Researcher: Which surface of Nocardia L-ectoine synthase does this nanobody cover?

The target sequence is: MIVRTIRDITGTDRQVDTDHWISKRIVLSDDDVGFSYHETTVAAGTETPLHYPDYIEAVWLIEGHGHLIDRDSETAHTLAPGTMYLLDGHERHTIIADTRLRMYCVFAPAVPPGSD

The starting binder is: QVQLVESGGGLVQAGGTLKLSCAASGSISDLVLMAWYRQAPGKQRELVASIIRLDKTAYADSVKGRFTISKDNAENTLYLRMNSLKPEDTAVYYCKAVRVAGGRAWRYWGQGTQVTVSS

This is the structural model for those sequences.
Amino acid sequence: MIVRTIRDITGTDRQVDTDHWISKRIVLSDDDVGFSYHETTVAAGTETPLHYPDYIEAVWLIEGHGHLIDRDSETAHTLAPGTMYLLDGHERHTIIADTRLRMYCVFAPAVPPGSD
Amino acid sequence: QVQLVESGGGLVQAGGTLKLSCAASGSISDLVLMAWYRQAPGKQRELVASIIRLDKTAYADSVKGRFTISKDNAENTLYLRMNSLKPEDTAVYYCKAVRVAGGRAWRYWGQGTQVTVSS
Repeated sequence: MIVRTIRDITGTDRQVDTDHWISKRIVLSDDDVGFSYHETTVAAGTETPLHYPDYIEAVWLIEGHGHLIDRDSETAHTLAPGTMYLLDGHERHTIIADTRLRMYCVFAPAVPPGSD
Repeated sequence: QVQLVESGGGLVQAGGTLKLSCAASGSISDLVLMAWYRQAPGKQRELVASIIRLDKTAYADSVKGRFTISKDNAENTLYLRMNSLKPEDTAVYYCKAVRVAGGRAWRYWGQGTQVTVSS
């Protein structure tokens, strides 16, 4: 049994910061469970292009509002509290944050420590 | 359809100031974001600053405190005021707009304006 809090991982090597988002990685490949689990916050006013060609990602948006754009199809989806999305096709996508976003992210396979 | 036309680029001495403008026209009521990007020779195009419909802004770390993005809704013009310019700010600067309507997104780019900062 592993128990971690956001406080336990803040400021450690389980936290990855960029200009636009912060990822706090609750579960990583070193935990040897086949997936990783992150809390990600995205700064308001940002446009963030993303692409994870080696991973399937499921996201649950807890707080905030914005837009999710599928760059392969040019479709757009509303992001709001309770929105879930699954990138089962390794889609190139863009997040536009109308407000600060807070979300939980599951990756499969697991993300190694310090990866961005 | 949206058209974006940048202006205000030029040659400037290090430590100097420039103000870039981007005039937007066409179907602009559904724009959800406007932004400035830049591309230096041999580098990938990178985000410099963005502004959303609710006027919240974001900046690349490399320009925070030096650059200010703003817009004039009456003139449909996006601005980038660049202070304390450095040689590494030398690039072609592009205006970008994102429109979202009817479950679809469109991205529009201007032609670019050259900024050259001499040491």

Modeller: A patch of strands and loops, including the target's G45 to E47, H67, I69, E74 to A76 and I96, with acidic side chains beside hydrophobic ones. Every structure and outcome here is computed, not measured. Numbering runs sequentially along each chain, without an antibody scheme.

Researcher: Is K56A, in CDR2, predicted to compromise recognition of the target?

Modeller: No, predicted recognition improves. The lysine only grazes the target's A44, G45, D98 and T99, whereas alanine rests against A44. A methyl group probably fits here more easily than a long, flexible chain. This variant becomes the working design.

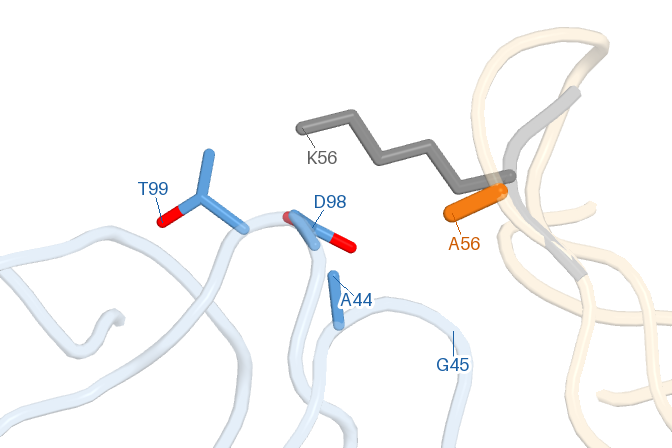
K56A beside target A44, G45, D98 and T99, with the old side chain gray, the new one orange and target residues blue. Only one of the repeated predictions is pictured each time, with dashes for its possible hydrogen bonds; a bond that most other predictions lack is treated as absent in the text.

Researcher: Do I52V and R53K, both in CDR2, strengthen modelled binding?

Modeller: Yes, they strengthen it greatly in the model. Valine lies against the target's G45 and D98, as isoleucine does, and neither residue at binder position 53 makes a lasting contact. The contacts don't explain the gain, and neither edit can take sole credit. Both join K56A in the working design.

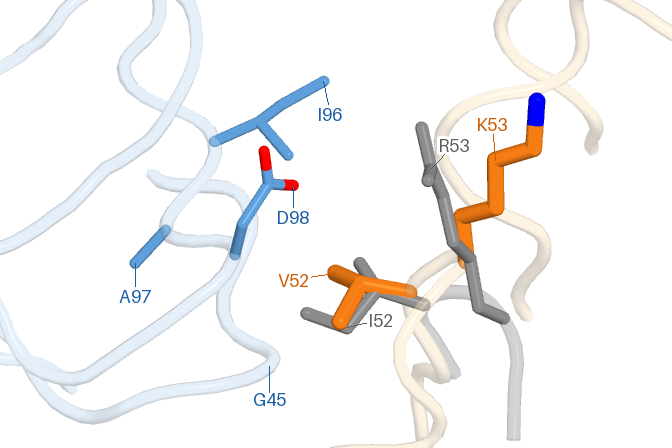
I52V and R53K with target G45, I96, A97 and D98.

Researcher: Does V98I, in CDR3, improve predicted binding?

Modeller: No, it's predicted to be roughly neutral. Isoleucine keeps valine's contact with the target's I96 and also reaches E47. The extra carbon seems to fit without adding much, so the working design keeps valine.

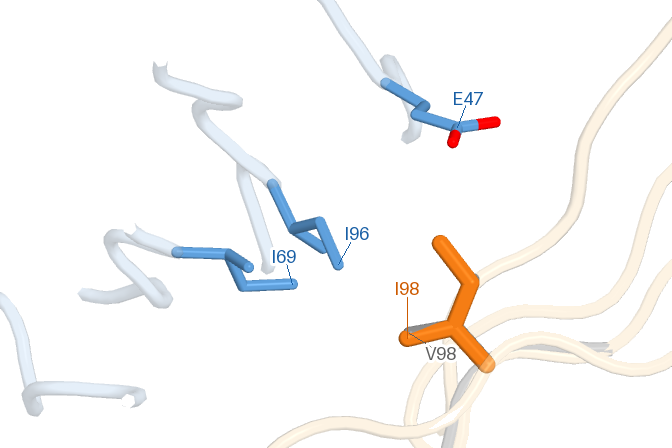
V98I near target E47, I69 and I96.

Researcher: If the binder carried V98Y and R107Y in CDR3, would its computed binding get stronger?

Modeller: No, it would be expected to weaken sharply. The binder's Y98 still touches target I96 and hydrogen-bonds to E47, while Y107 gives up arginine's salt bridge with target E74 and leans on E47. The binder also sits differently. The lost charge pair or the added bulk could be responsible, and neither edit is kept.

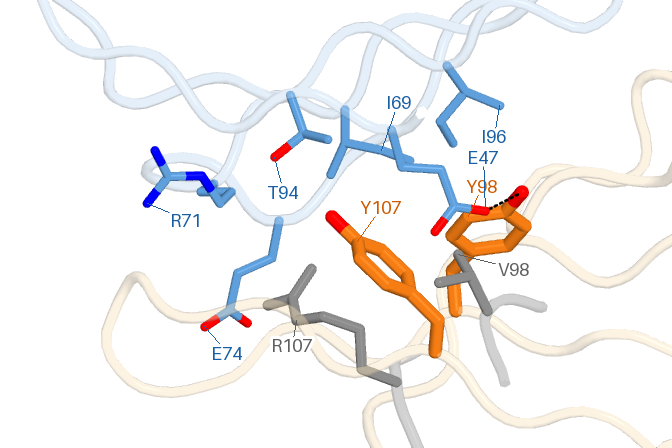
V98Y and R107Y with target E47, I69, E74 and I96.

Researcher: Is predicted binding gained or reduced with L33I in CDR1 and L54V in CDR2?

Modeller: Neither; it's about unchanged in the model. Isoleucine covers the target's E47 and I96 as leucine does, and valine settles against target D98, which L54 only brushes. Both swaps preserve branched hydrophobic chemistry, which may be why they are tolerated. The working design stays.

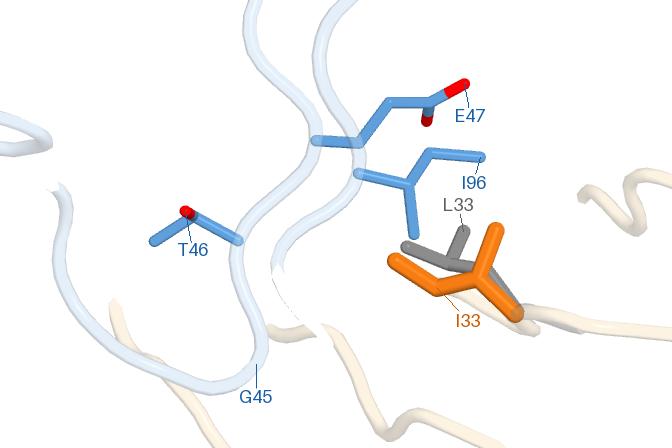
L33I beside target G45, T46, E47 and I96.

Researcher: Do V32L in CDR1 and V100Y in CDR3 compromise modelled recognition?

Modeller: Yes, it is predicted to suffer badly. Leucine retains the contact with target H67 and adds I96, while tyrosine takes valine's place against target A76. Crowding is plausible, since both side chains grow, but the contacts themselves show no cause. Both edits are dropped.

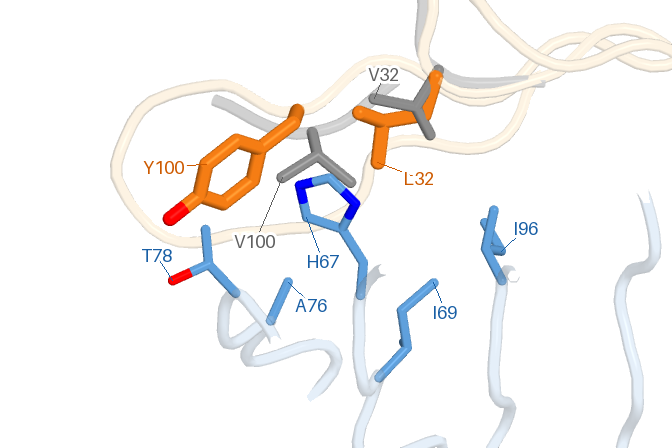
V32L and V100Y near target H67, A76 and I96.

Researcher: Do A58F in CDR2 and R104K in CDR3 strengthen predicted binding?

Modeller: No, it stays about the same in the model. Alanine touches the target's G45 and T46, and phenylalanine extends that to D19, H20 and A43. At binder position 104, lysine and arginine both just skim target S73 to A76. The broader contact brings no net benefit in this pair, so neither edit is kept.

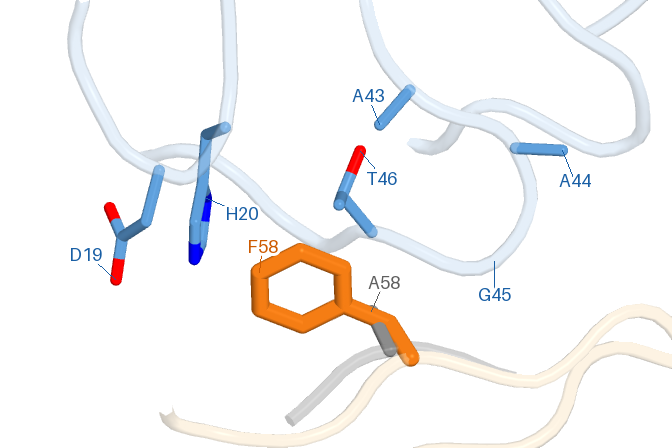
A58F with target D19, H20, A43, G45 and T46.

Researcher: Do V32H in CDR1 and T57Y in CDR2 improve computed binding?

Modeller: No, they make predicted binding worse. Histidine largely loses valine's contact with target H67, although the binder's V100 now touches that residue. Tyrosine, like threonine, hardly meets target A44 and G45. A polar ring may suit H67 less than valine does, but T57Y could also contribute. The working design is unchanged.

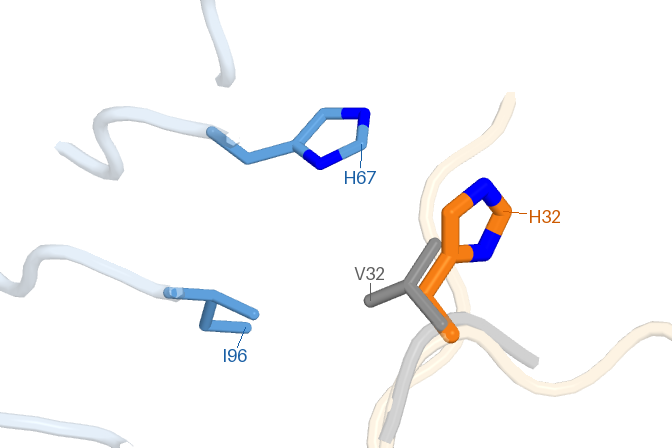
V32H near target H67 and I96.

Researcher: If the binder carried G103Y in CDR3, would modelled binding get stronger?

Modeller: No, the prediction is much weaker binding. Both residues form a backbone hydrogen bond with the backbone of target A76, so the contacts don't account for it. Glycine can adopt backbone angles that are costly for other residues, and this loop may need that freedom. Glycine stays.

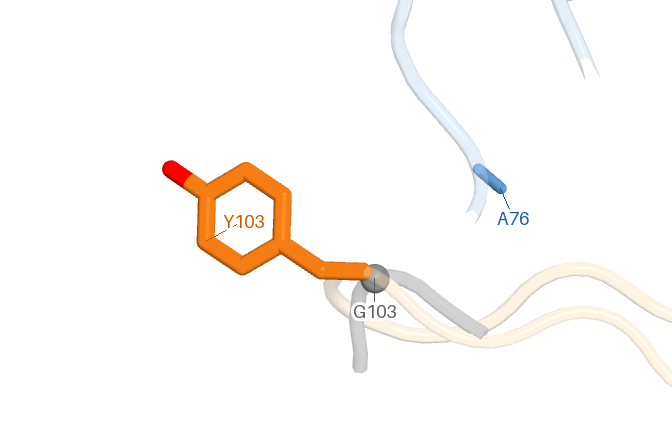
G103Y beside target A76.

Researcher: Is computed binding gained or reduced with A101E, also in CDR3?

Modeller: Neither; the prediction hardly moves. Neither alanine nor glutamate holds a contact with the target, so the new charge probably stays clear of its acidic residues. The edit isn't carried forward.

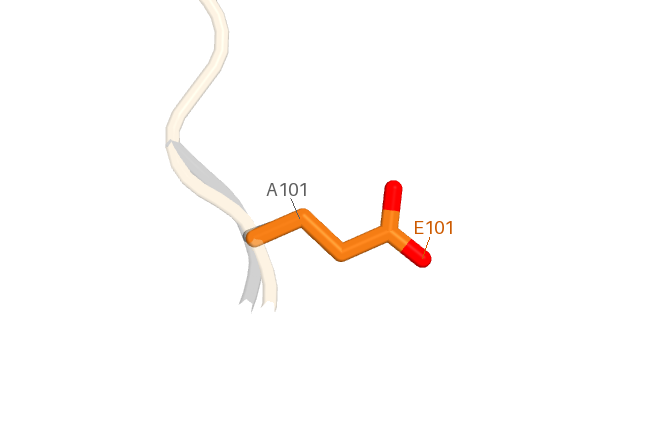
A101E, with no target residue close enough to be drawn.

Researcher: Is A58G, in CDR2, expected to compromise recognition?

Modeller: No, modelled recognition is essentially unaffected. Alanine's packing against target G45 and T46 gives way to a hydrogen bond between the glycine backbone and that of G45. Taken with the phenylalanine variant, this suggests that side chain size matters little here. The working design keeps alanine.

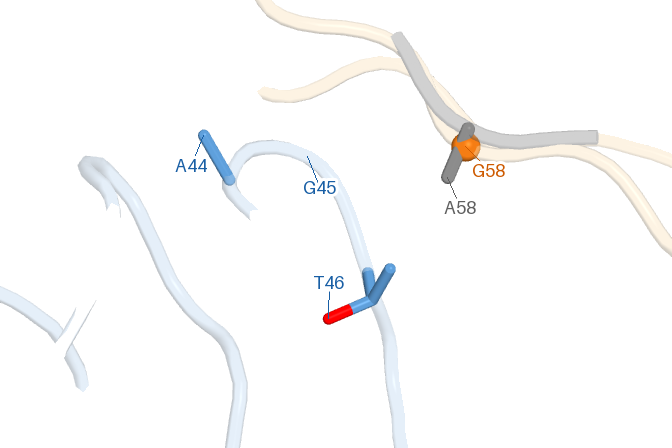
A58G with target A44, G45 and T46.

Researcher: Does R107I, in CDR3, strengthen predicted binding?

Modeller: No, it gets weaker in the model. Isoleucine touches target E47 but cannot replace arginine's salt bridge with E74. The variant containing R107Y also loses that bridge and fares poorly, so the positive charge probably matters. Arginine stays.

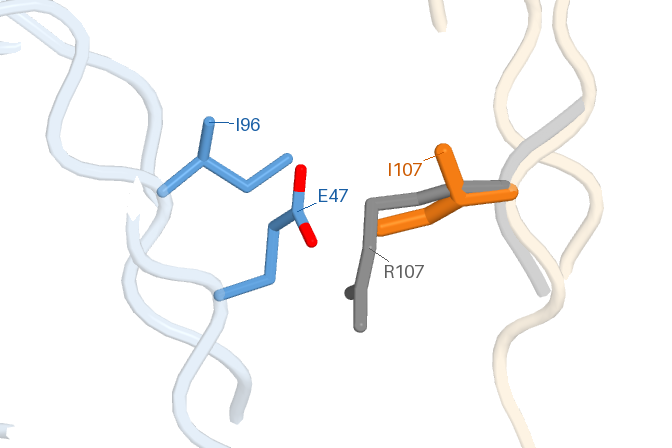
R107I near target E47 and I96, with the old binder laid onto the new pose.

Researcher: Do V32Y in CDR1 and T57F in CDR2 improve modelled binding?

Modeller: No, they make it far worse in the prediction. In the working design, V32 meets target H67 and T57 lies at the fringe of target A44 and G45. The variant has no reliable placement, so its contacts can't be read. Either ring might be too bulky, and both are discarded.

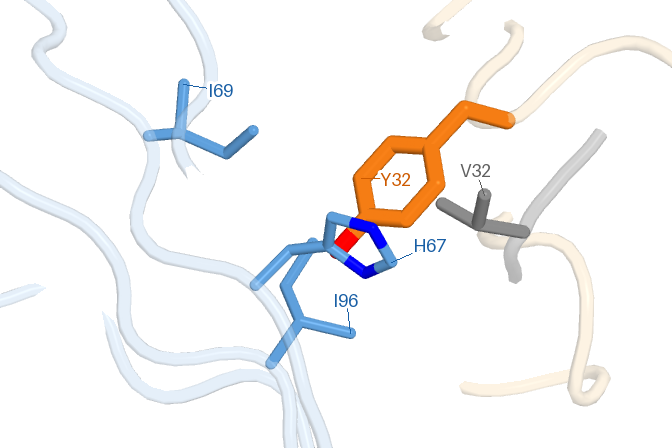
V32Y with target H67, I69 and I96.

Researcher: If the binder carried L33G in CDR1 and T57Y in CDR2, would predicted binding get stronger?

Modeller: No, it would be expected to fall steeply. Glycine loses leucine's contacts with target E47 and I96, while tyrosine again only grazes target A44 and G45. An unfilled hydrophobic space is a likely cause, though T57Y appears in another weaker variant too. Neither edit is kept.

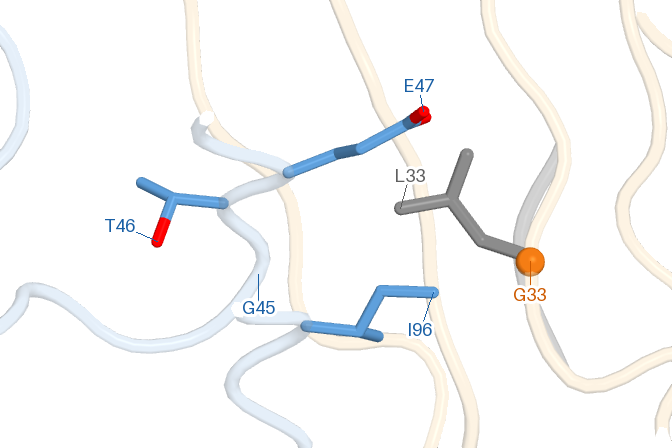
L33G beside target G45, T46, E47 and I96.

Researcher: Is modelled binding gained or reduced with I51P, at the start of CDR2?

Modeller: Greatly reduced, by the prediction. Isoleucine scarcely touches target G45, yet with proline the binder has no dependable position on the target. Proline restricts the backbone and lacks an amide hydrogen, so it may distort the strand bearing the binder's S50 and V52. Isoleucine stays.

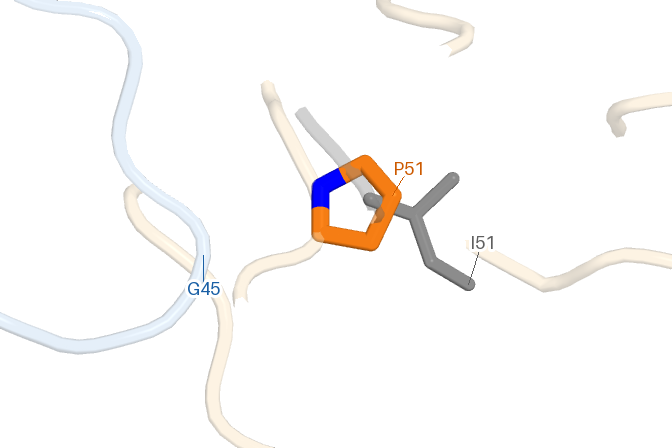
I51P near target G45, with the variant laid onto the earlier design's pose.

Researcher: Does S50N, in CDR2, compromise predicted recognition?

Modeller: No, it is about the same in the model. Asparagine preserves serine's hydrogen bond to the backbone of target G45. The bond between the binder's framework Y37 and target E47 disappears, with no evident net cost. Serine stays.

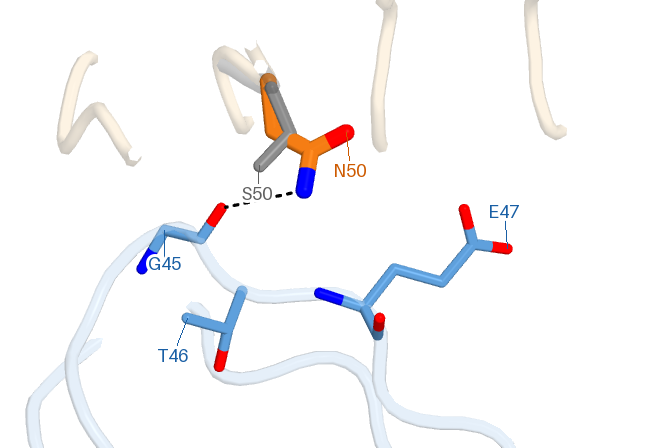
S50N with target G45, T46 and E47.

Researcher: Which design is best overall?

Modeller: The working design with K56A, I52V and R53K. It is predicted to bind far better than the start, and its interface is modelled with confidence.

Its sequence is: QVQLVESGGGLVQAGGTLKLSCAASGSISDLVLMAWYRQAPGKQRELVASIVKLDATAYADSVKGRFTISKDNAENTLYLRMNSLKPEDTAVYYCKAVRVAGGRAWRYWGQGTQVTVSS

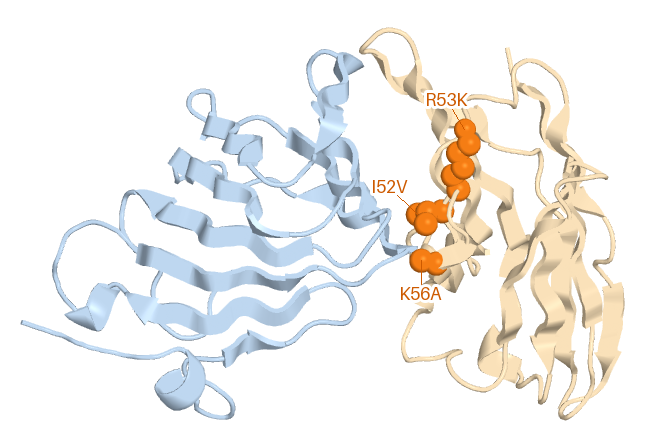
The whole final complex, with the target pale blue, the binder pale orange and the side chains changed by K56A, I52V and R53K as orange spheres.

Researcher: What does this target want from a binder?

Modeller: The predictions favor compact hydrophobic side chains, with positive charges placed at its glutamates. The binder's L33 and V98 cover target I96, and isoleucine appears acceptable at either position. Binder V32 meets target H67, and V100 meets A76. Binder R107 pairs with target E74 and K96 with E47, though no variant tests K96. The backbones of binder G103 and A105 hydrogen-bond to target A76 and E74.

Around the target's A44 and G45, the predictions favor alanine at binder position 56, V52 together with K53, and a small hydrogen-bonding side chain at 50. Binder positions 58 and 101 look permissive.

They argue against proline at binder position 51, tyrosine in place of G103 and losing the charge at 107. Larger residues at 32, aromatics at 57, 98 or 100, and glycine at 33 also look risky, although that evidence comes only from paired edits.